Designing a minibinder against a sugar O-acetyltransferase

The target is a sugar O-acetyltransferase from Gammaproteobacteria, possibly one domain of it: MKVGARVRIKPGLVVRHPANVHLGDDVRINLNCLLQAHAPIHIGERTMIAANCAVVTANHDTGARGLEAFDARIPRPVRIGSDCWLGAGVLVLPGVTIGDGTVVGAGSVVVRDLPPQSVCVGVPARPVKERPRR

The starting design is a helical minibinder of 92 residues: SDADELRELIDIQARYARARGADDLADALERMLRRNPRISPTTFSQFWQRLFKEAKSEDEVDALIEVYDEAFAELRRRRRGDDDDDDDDDDD

The predicted pose of the binder on its target:
Amino acid sequence: MKVGARVRIKPGLVVRHPANVHLGDDVRINLNCLLQAHAPIHIGERTMIAANCAVVTANHDTGARGLEAFDARIPRPVRIGSDCWLGAGVLVLPGVTIGDGTVVGAGSVVVRDLPPQSVCVGVPARPVKERPRR
Amino acid sequence: SDADELRELIDIQARYARARGADDLADALERMLRRNPRISPTTFSQFWQRLFKEAKSEDEVDALIEVYDEAFAELRRRRRGDDDDDDDDDDD
């Protein structure tokens, strides 16, 4: 796992395939999180991840499963930008980019890219306003 | 509306899990629907996070992800998810 300076990780972190994980400087990860890096996970500097969050990646094709060869691997990595804040219990699904400075509300499920400097909530997570005082 | 969308998503997930023969997952999702008339996003997300943590193999993780992918694709289609692509009017 490639870890920047001053990274703080509380107990209970589960990391799968740590060679694929990159944490920027001053990243903080709270209790009982999951980083499942079958494909690469990048987390930008100063991003904070609250308790019970999960970031999940995958290697599977983008086509219909029942009719195509499932042995074709297509990476679906996750990139979380700098200065982000993920609330407790957030789940980030494969192939997502979260733009810099974005806040994701507790319990949200991130299924598609999120714009920067936003507050996003829900299942699926959607931007609901601009981030106050970036 | 948020609760209604979430319940619809869980129903789709359960149906897909059942269709794939993941009966234990389907049962758990159906049970979540019955026990939580007003399910919160936090309860839903923590349910899935526990499943991802407990998955014993890459195949189990992939199967869980596929339930999500299929369910969101179906939900997007039901809500006119073709806002960004509506050139495909074959037999409407």

Binder helices 3 and 4 make most of the contact, covering a nonpolar surface that includes target V56, L91, L93, V109 and V123. Helix 1 reaches target V123 and R126. All structures and binding effects here are computed, and none is measured. Each trial substitutes binder residues in the baseline, the best design so far.

Trial 1. If we introduce E5->N, P41->D, F52->L and F72->Y, we see much looser predicted binding. In the baseline, E5 forms a salt bridge with target R126, while P41, F52 and F72 cover nonpolar patches. The variant has no reliable pose, so we cannot tell whether lost charge, lost bulk or added polarity is responsible.

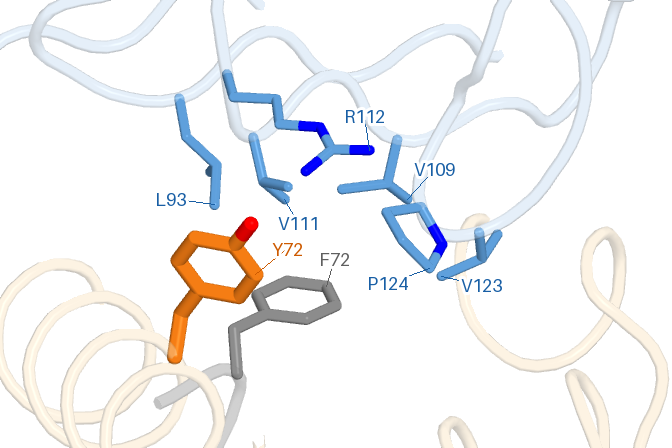
Binder F72->Y, with the old side chain gray, the new one orange, and target residues including L93, V109 and V111 blue. Here and below, any dashes link polar atoms that lie close in one sampled model; the discussion ignores those that don't recur across predictions.

Trial 2. P41->M, F44->Y, V61->W and F72->Y in the binder: a far poorer predicted binder than the baseline. Both phenylalanines originally touch target V109, and V61 lies against target Q36 and H38. Buried hydroxyls or an oversized tryptophan could be costly, but the variant cannot be placed with confidence.

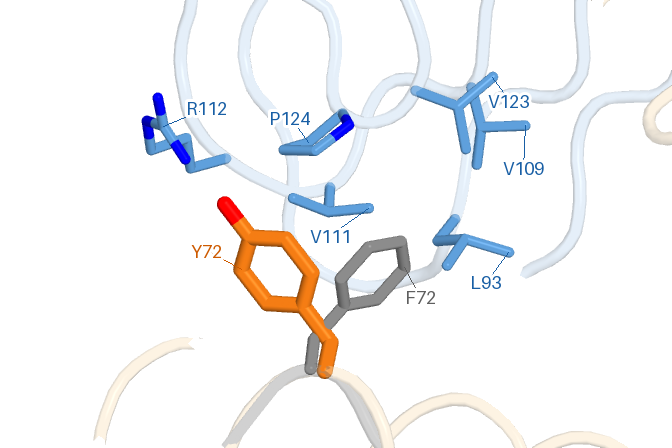
F72->Y laid onto the earlier pose, near target L93, V109 and V111.

Trial 3. Our model suggests that I65->A greatly hinders recognition of the target. I65 nestles against target V56 and P94, and the alanine variant finds no convincing pose. Alanine probably leaves a gap where isoleucine's branched side chain fits.

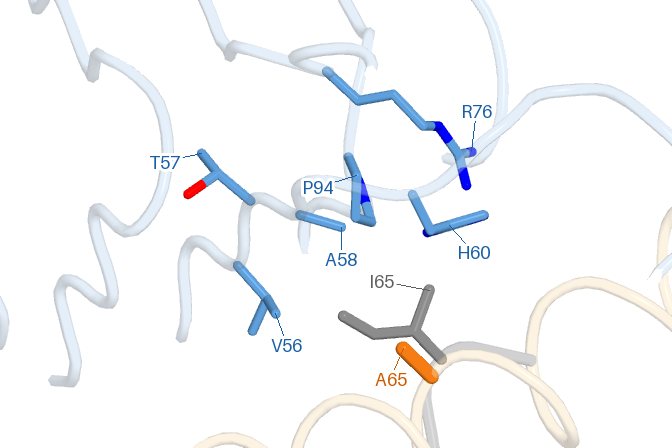
I65->A laid onto the earlier pose, near target V56 and P94.

Trial 4. Note on E66->S: predicted binding goes up. Glutamate rests on target R65, whereas serine only grazes target T62. Binder Q49 gains a hydrogen bond to the backbone of target G89, while D2 loses its salt bridge to target R126 and P41 loses touch with target V123. This mixed exchange does not clearly explain the gain. S66 joins the baseline.

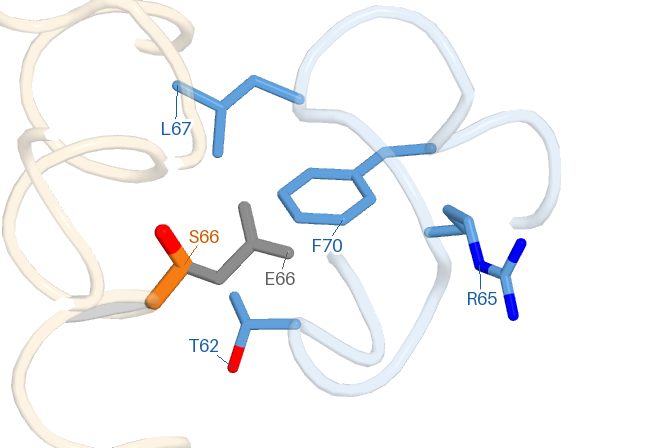
E66->S beside target T62 and R65.

Trial 5. With R20->W, P41->S, F52->W and E58->Y, we see much looser modelled binding. R20 has no steady contact to lose, but P41 touches target G107, F52 covers target V56 and L91, and E58 pairs with target R73. Crowding or the lost charge pair could matter, though no dependable pose emerges to show it.

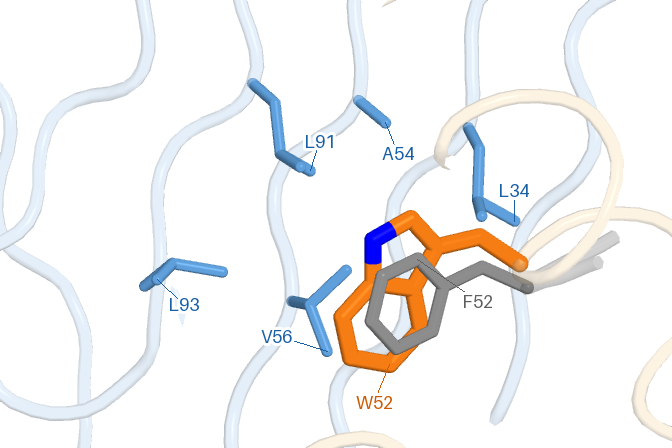
F52->W laid onto the earlier pose, near target V56 and L91.

Trial 6. K56->P in the binder: predicted to bind far worse than the baseline. K56 sits in the loop between helices 3 and 4 without steadily touching the target, yet the variant has no trustworthy pose. Proline restricts the backbone, so it may disturb how the loop arranges those helices.

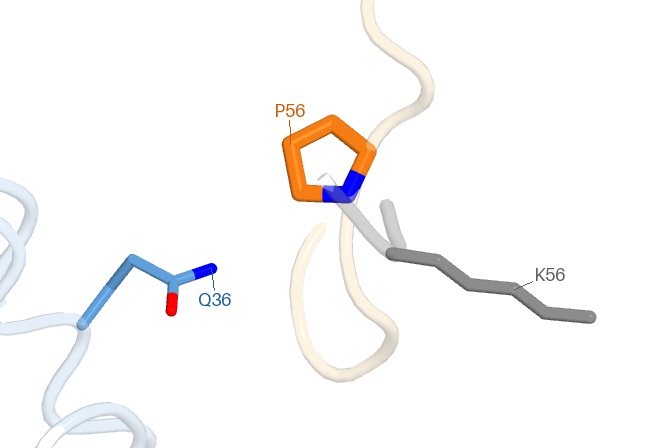
K56->P laid onto the earlier pose, near target Q36.

Trial 7. Our model suggests that V61->A, Y68->L and R76->E together enhance recognition of the target. A61 largely withdraws from target Q36 and H38, and L68 keeps tyrosine's contact with target L93 but not L91. E76 replaces a like-charge encounter with target R112 by a salt bridge. Binder F72 also gains contacts with target L93, V109 and V123, so the smaller side chains may let helix 4 settle better. No substitution earns the credit alone, and all three carry forward.

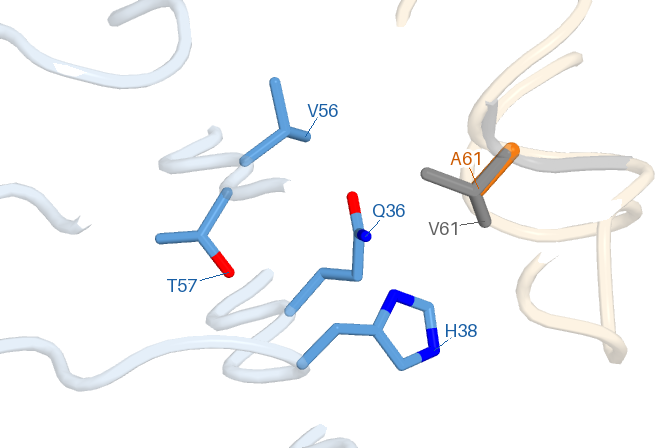
V61->A beside target Q36 and H38.

Trial 8. Note on E5->D, L6->D, A55->F and A61->R: predicted binding falls steeply. L6 originally lies on target V123, a poor neighbor for aspartate. A55 and A61 only brush target R16 and Q36/H38, respectively, and may lack room for large replacements. Without a credible pose, these remain guesses.

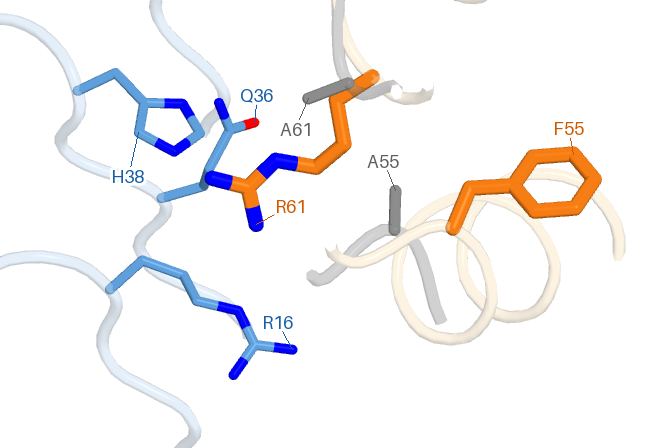
A61->R and A55->F laid onto the earlier pose, near target R16, Q36 and H38.

Trial 9. If we introduce F44->M, Q49->I, E58->D and D62->S, we see tighter predicted binding. I49 gives up a hydrogen bond to the backbone of target N52 but extends its packing from target C53 and A54 to G89 and L91, plausibly suiting that nonpolar patch. D58 trades bonds to target N59 and R73 for hydrogen bonds to H17 and H38. M44 keeps target V123 but leaves V109, and S62 loses a hydrogen bond to target H60. Binder A55 gains a backbone hydrogen bond to target R16. The four enter the baseline together, their separate effects unknown.

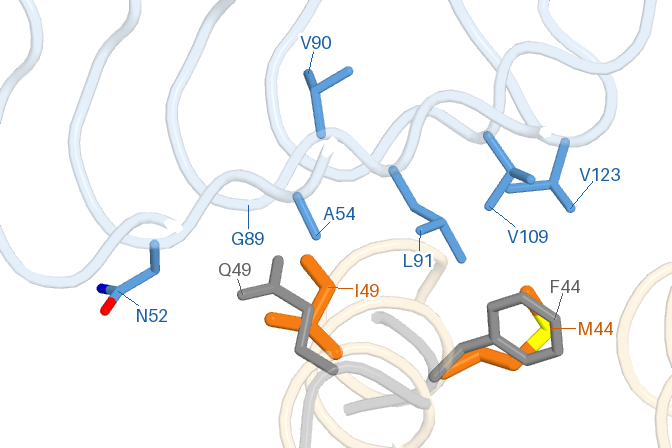
Q49->I and F44->M near target A54, G89, L91 and V123.

Trial 10. R20->Y, D58->R, A61->Q and E70->S in the binder: predicted to be on par with the baseline. R58 loses the histidine bonds and approaches the like charge of target R73, S70 loses a salt bridge to target R65, and Y20 makes no steady contact. However, Q61 packs against target Q36 and hydrogen-bonds to H38. Gains and losses may cancel, and the baseline stays.

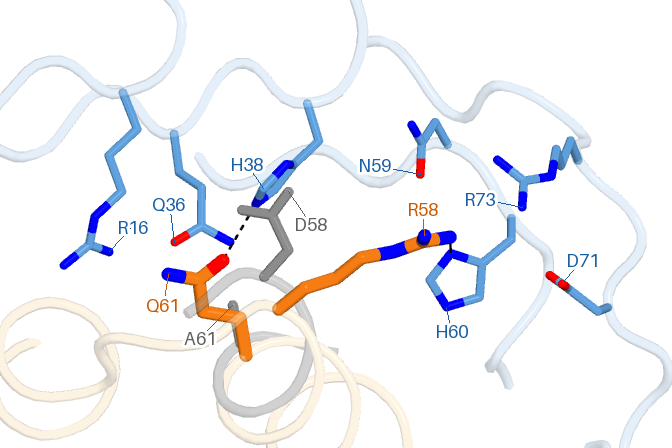
D58->R and A61->Q near target Q36, H38 and R73.

Trial 11. Our model suggests that F52->Y severely hinders recognition of the target. Tyrosine keeps the contact with target L91 but loses V56, and the salt bridge from binder D69 to target R76 disappears. The only addition is a hydroxyl, which probably fits badly on this nonpolar surface and displaces the ring.

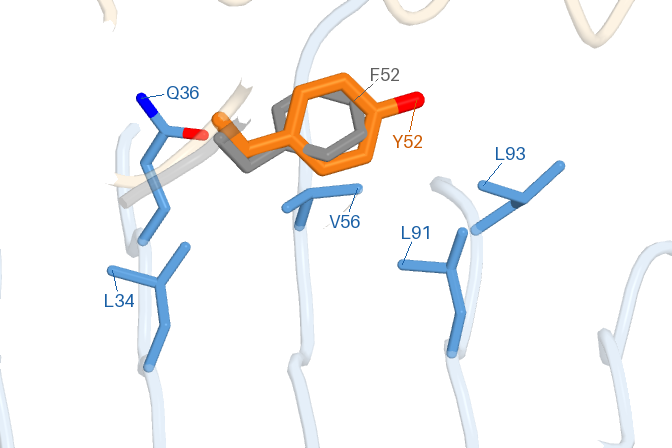
F52->Y beside target V56 and L91.

Trial 12. Note on S45->A, D69->I and F72->Y: predicted binding drops sharply. A45 cannot make serine's hydrogen bond to the backbone of target G89. I69 exchanges the salt bridge with target R76 for packing on target L67 and F70, and Y72 loses target L93 and V123. Any of these losses could contribute.

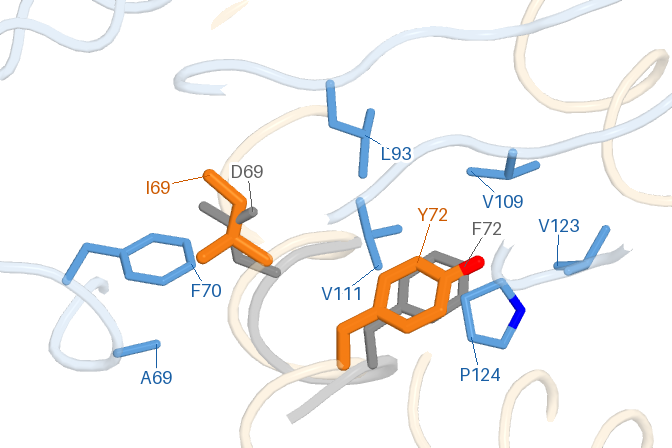
F72->Y and D69->I near target F70, L93, V109 and V123.

Trial 13. With P41->N, K53->M, F72->V and E76->A, we see much looser predicted binding. N41 keeps proline's contacts. M53 loses a hydrogen bond to the backbone of target N32 while adding packing on target V14 and C33. The small V72 no longer reaches target L93, V109 or V123, and A76 loses the salt bridge to target R112. The uncovered nonpolar surface is a plausible cause, but is not isolated here.

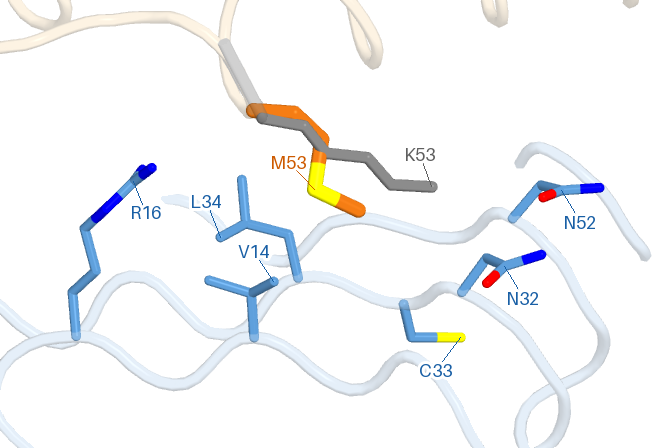
K53->M near target V14, N32, C33 and L34.

Trial 14. E76->A alone in the binder: likely on par with the baseline in predicted binding. The salt bridge to target R112 vanishes at little apparent cost, which points to the other substitutions for the drop in trial 13. E76 stays.

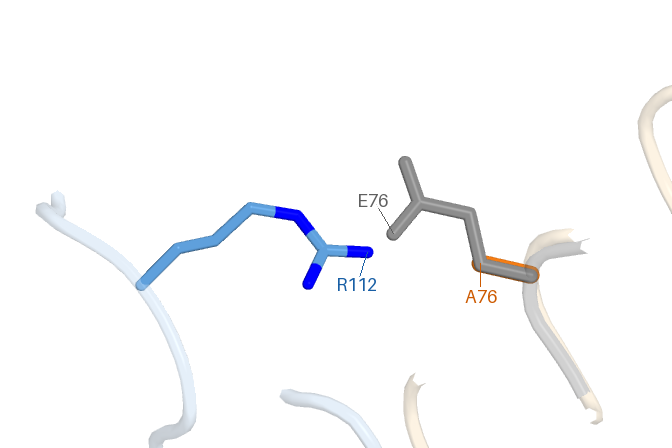
E76->A beside target R112.

Trial 15. Our model suggests that E76->R hardly affects recognition of the target. Arginine lies against target R112 despite their like charges. Since glutamate, alanine and arginine fare similarly, the gain in trial 7 probably owes more to positions 61 and 68. The baseline is unchanged.

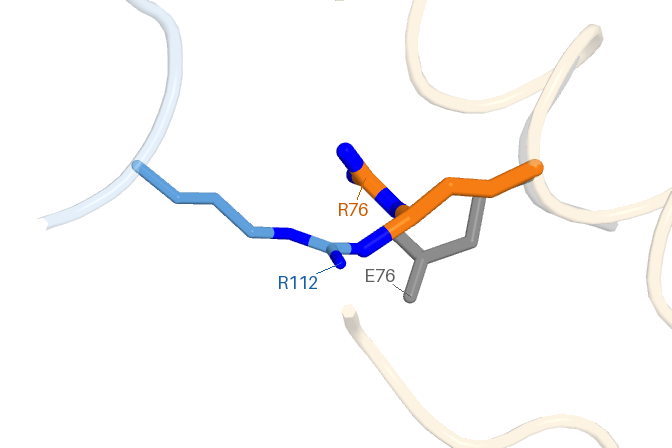
E76->R beside target R112.

Trial 16. Note on Y16->N, A19->P and R20->I: predicted binding goes far down. Of these helix 1 residues, only R20 even brushes the target, at G63, so lost contacts explain little. No reliable pose is found, perhaps because proline breaks the helix and unsettles the binder's fold.

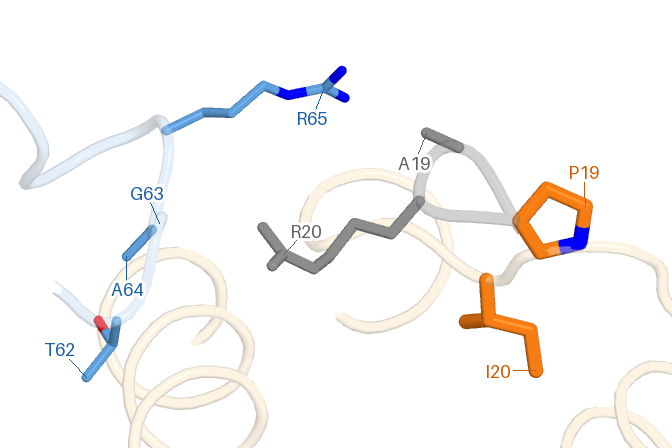
R20->I and A19->P laid onto the earlier pose, near target G63 and A64.

The best design comes from trial 9 and carries F44->M, Q49->I, E58->D, V61->A, D62->S, E66->S, Y68->L and R76->E. It has a confidently modelled interface and is predicted to bind far better than the start: SDADELRELIDIQARYARARGADDLADALERMLRRNPRISPTTMSQFWIRLFKEAKSDDEASALISVLDEAFAELERRRRGDDDDDDDDDDD

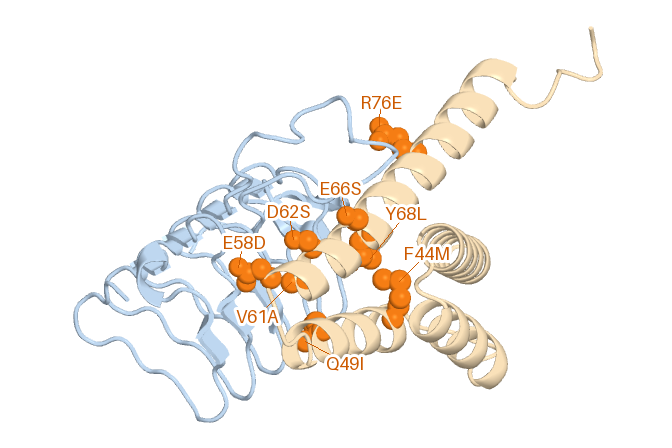
The final complex, with the target pale blue, the binder pale orange and side chains that differ from the start as orange spheres.

The predictions favor a close-fitting nonpolar center on helices 3 and 4. The firmest evidence is for phenylalanine at binder position 52, over target V56 and L91, and isoleucine at 65, against target V56 and P94. Grouped substitutions also support I49, L68, M44 and a large nonpolar ring at 72.

Around that center, the favored design uses binder S45 and K53 to hydrogen-bond to the target backbone, D58 to meet target H17 and H38, and D69 to pair with target R76, though none is tested alone. Serine is preferred to glutamate at binder position 66, while charge at binder position 76 matters little. The predictions argue against shrinking I65, adding a hydroxyl to F52 and putting proline at 56, and more tentatively against replacing F72 or placing proline within helix 1.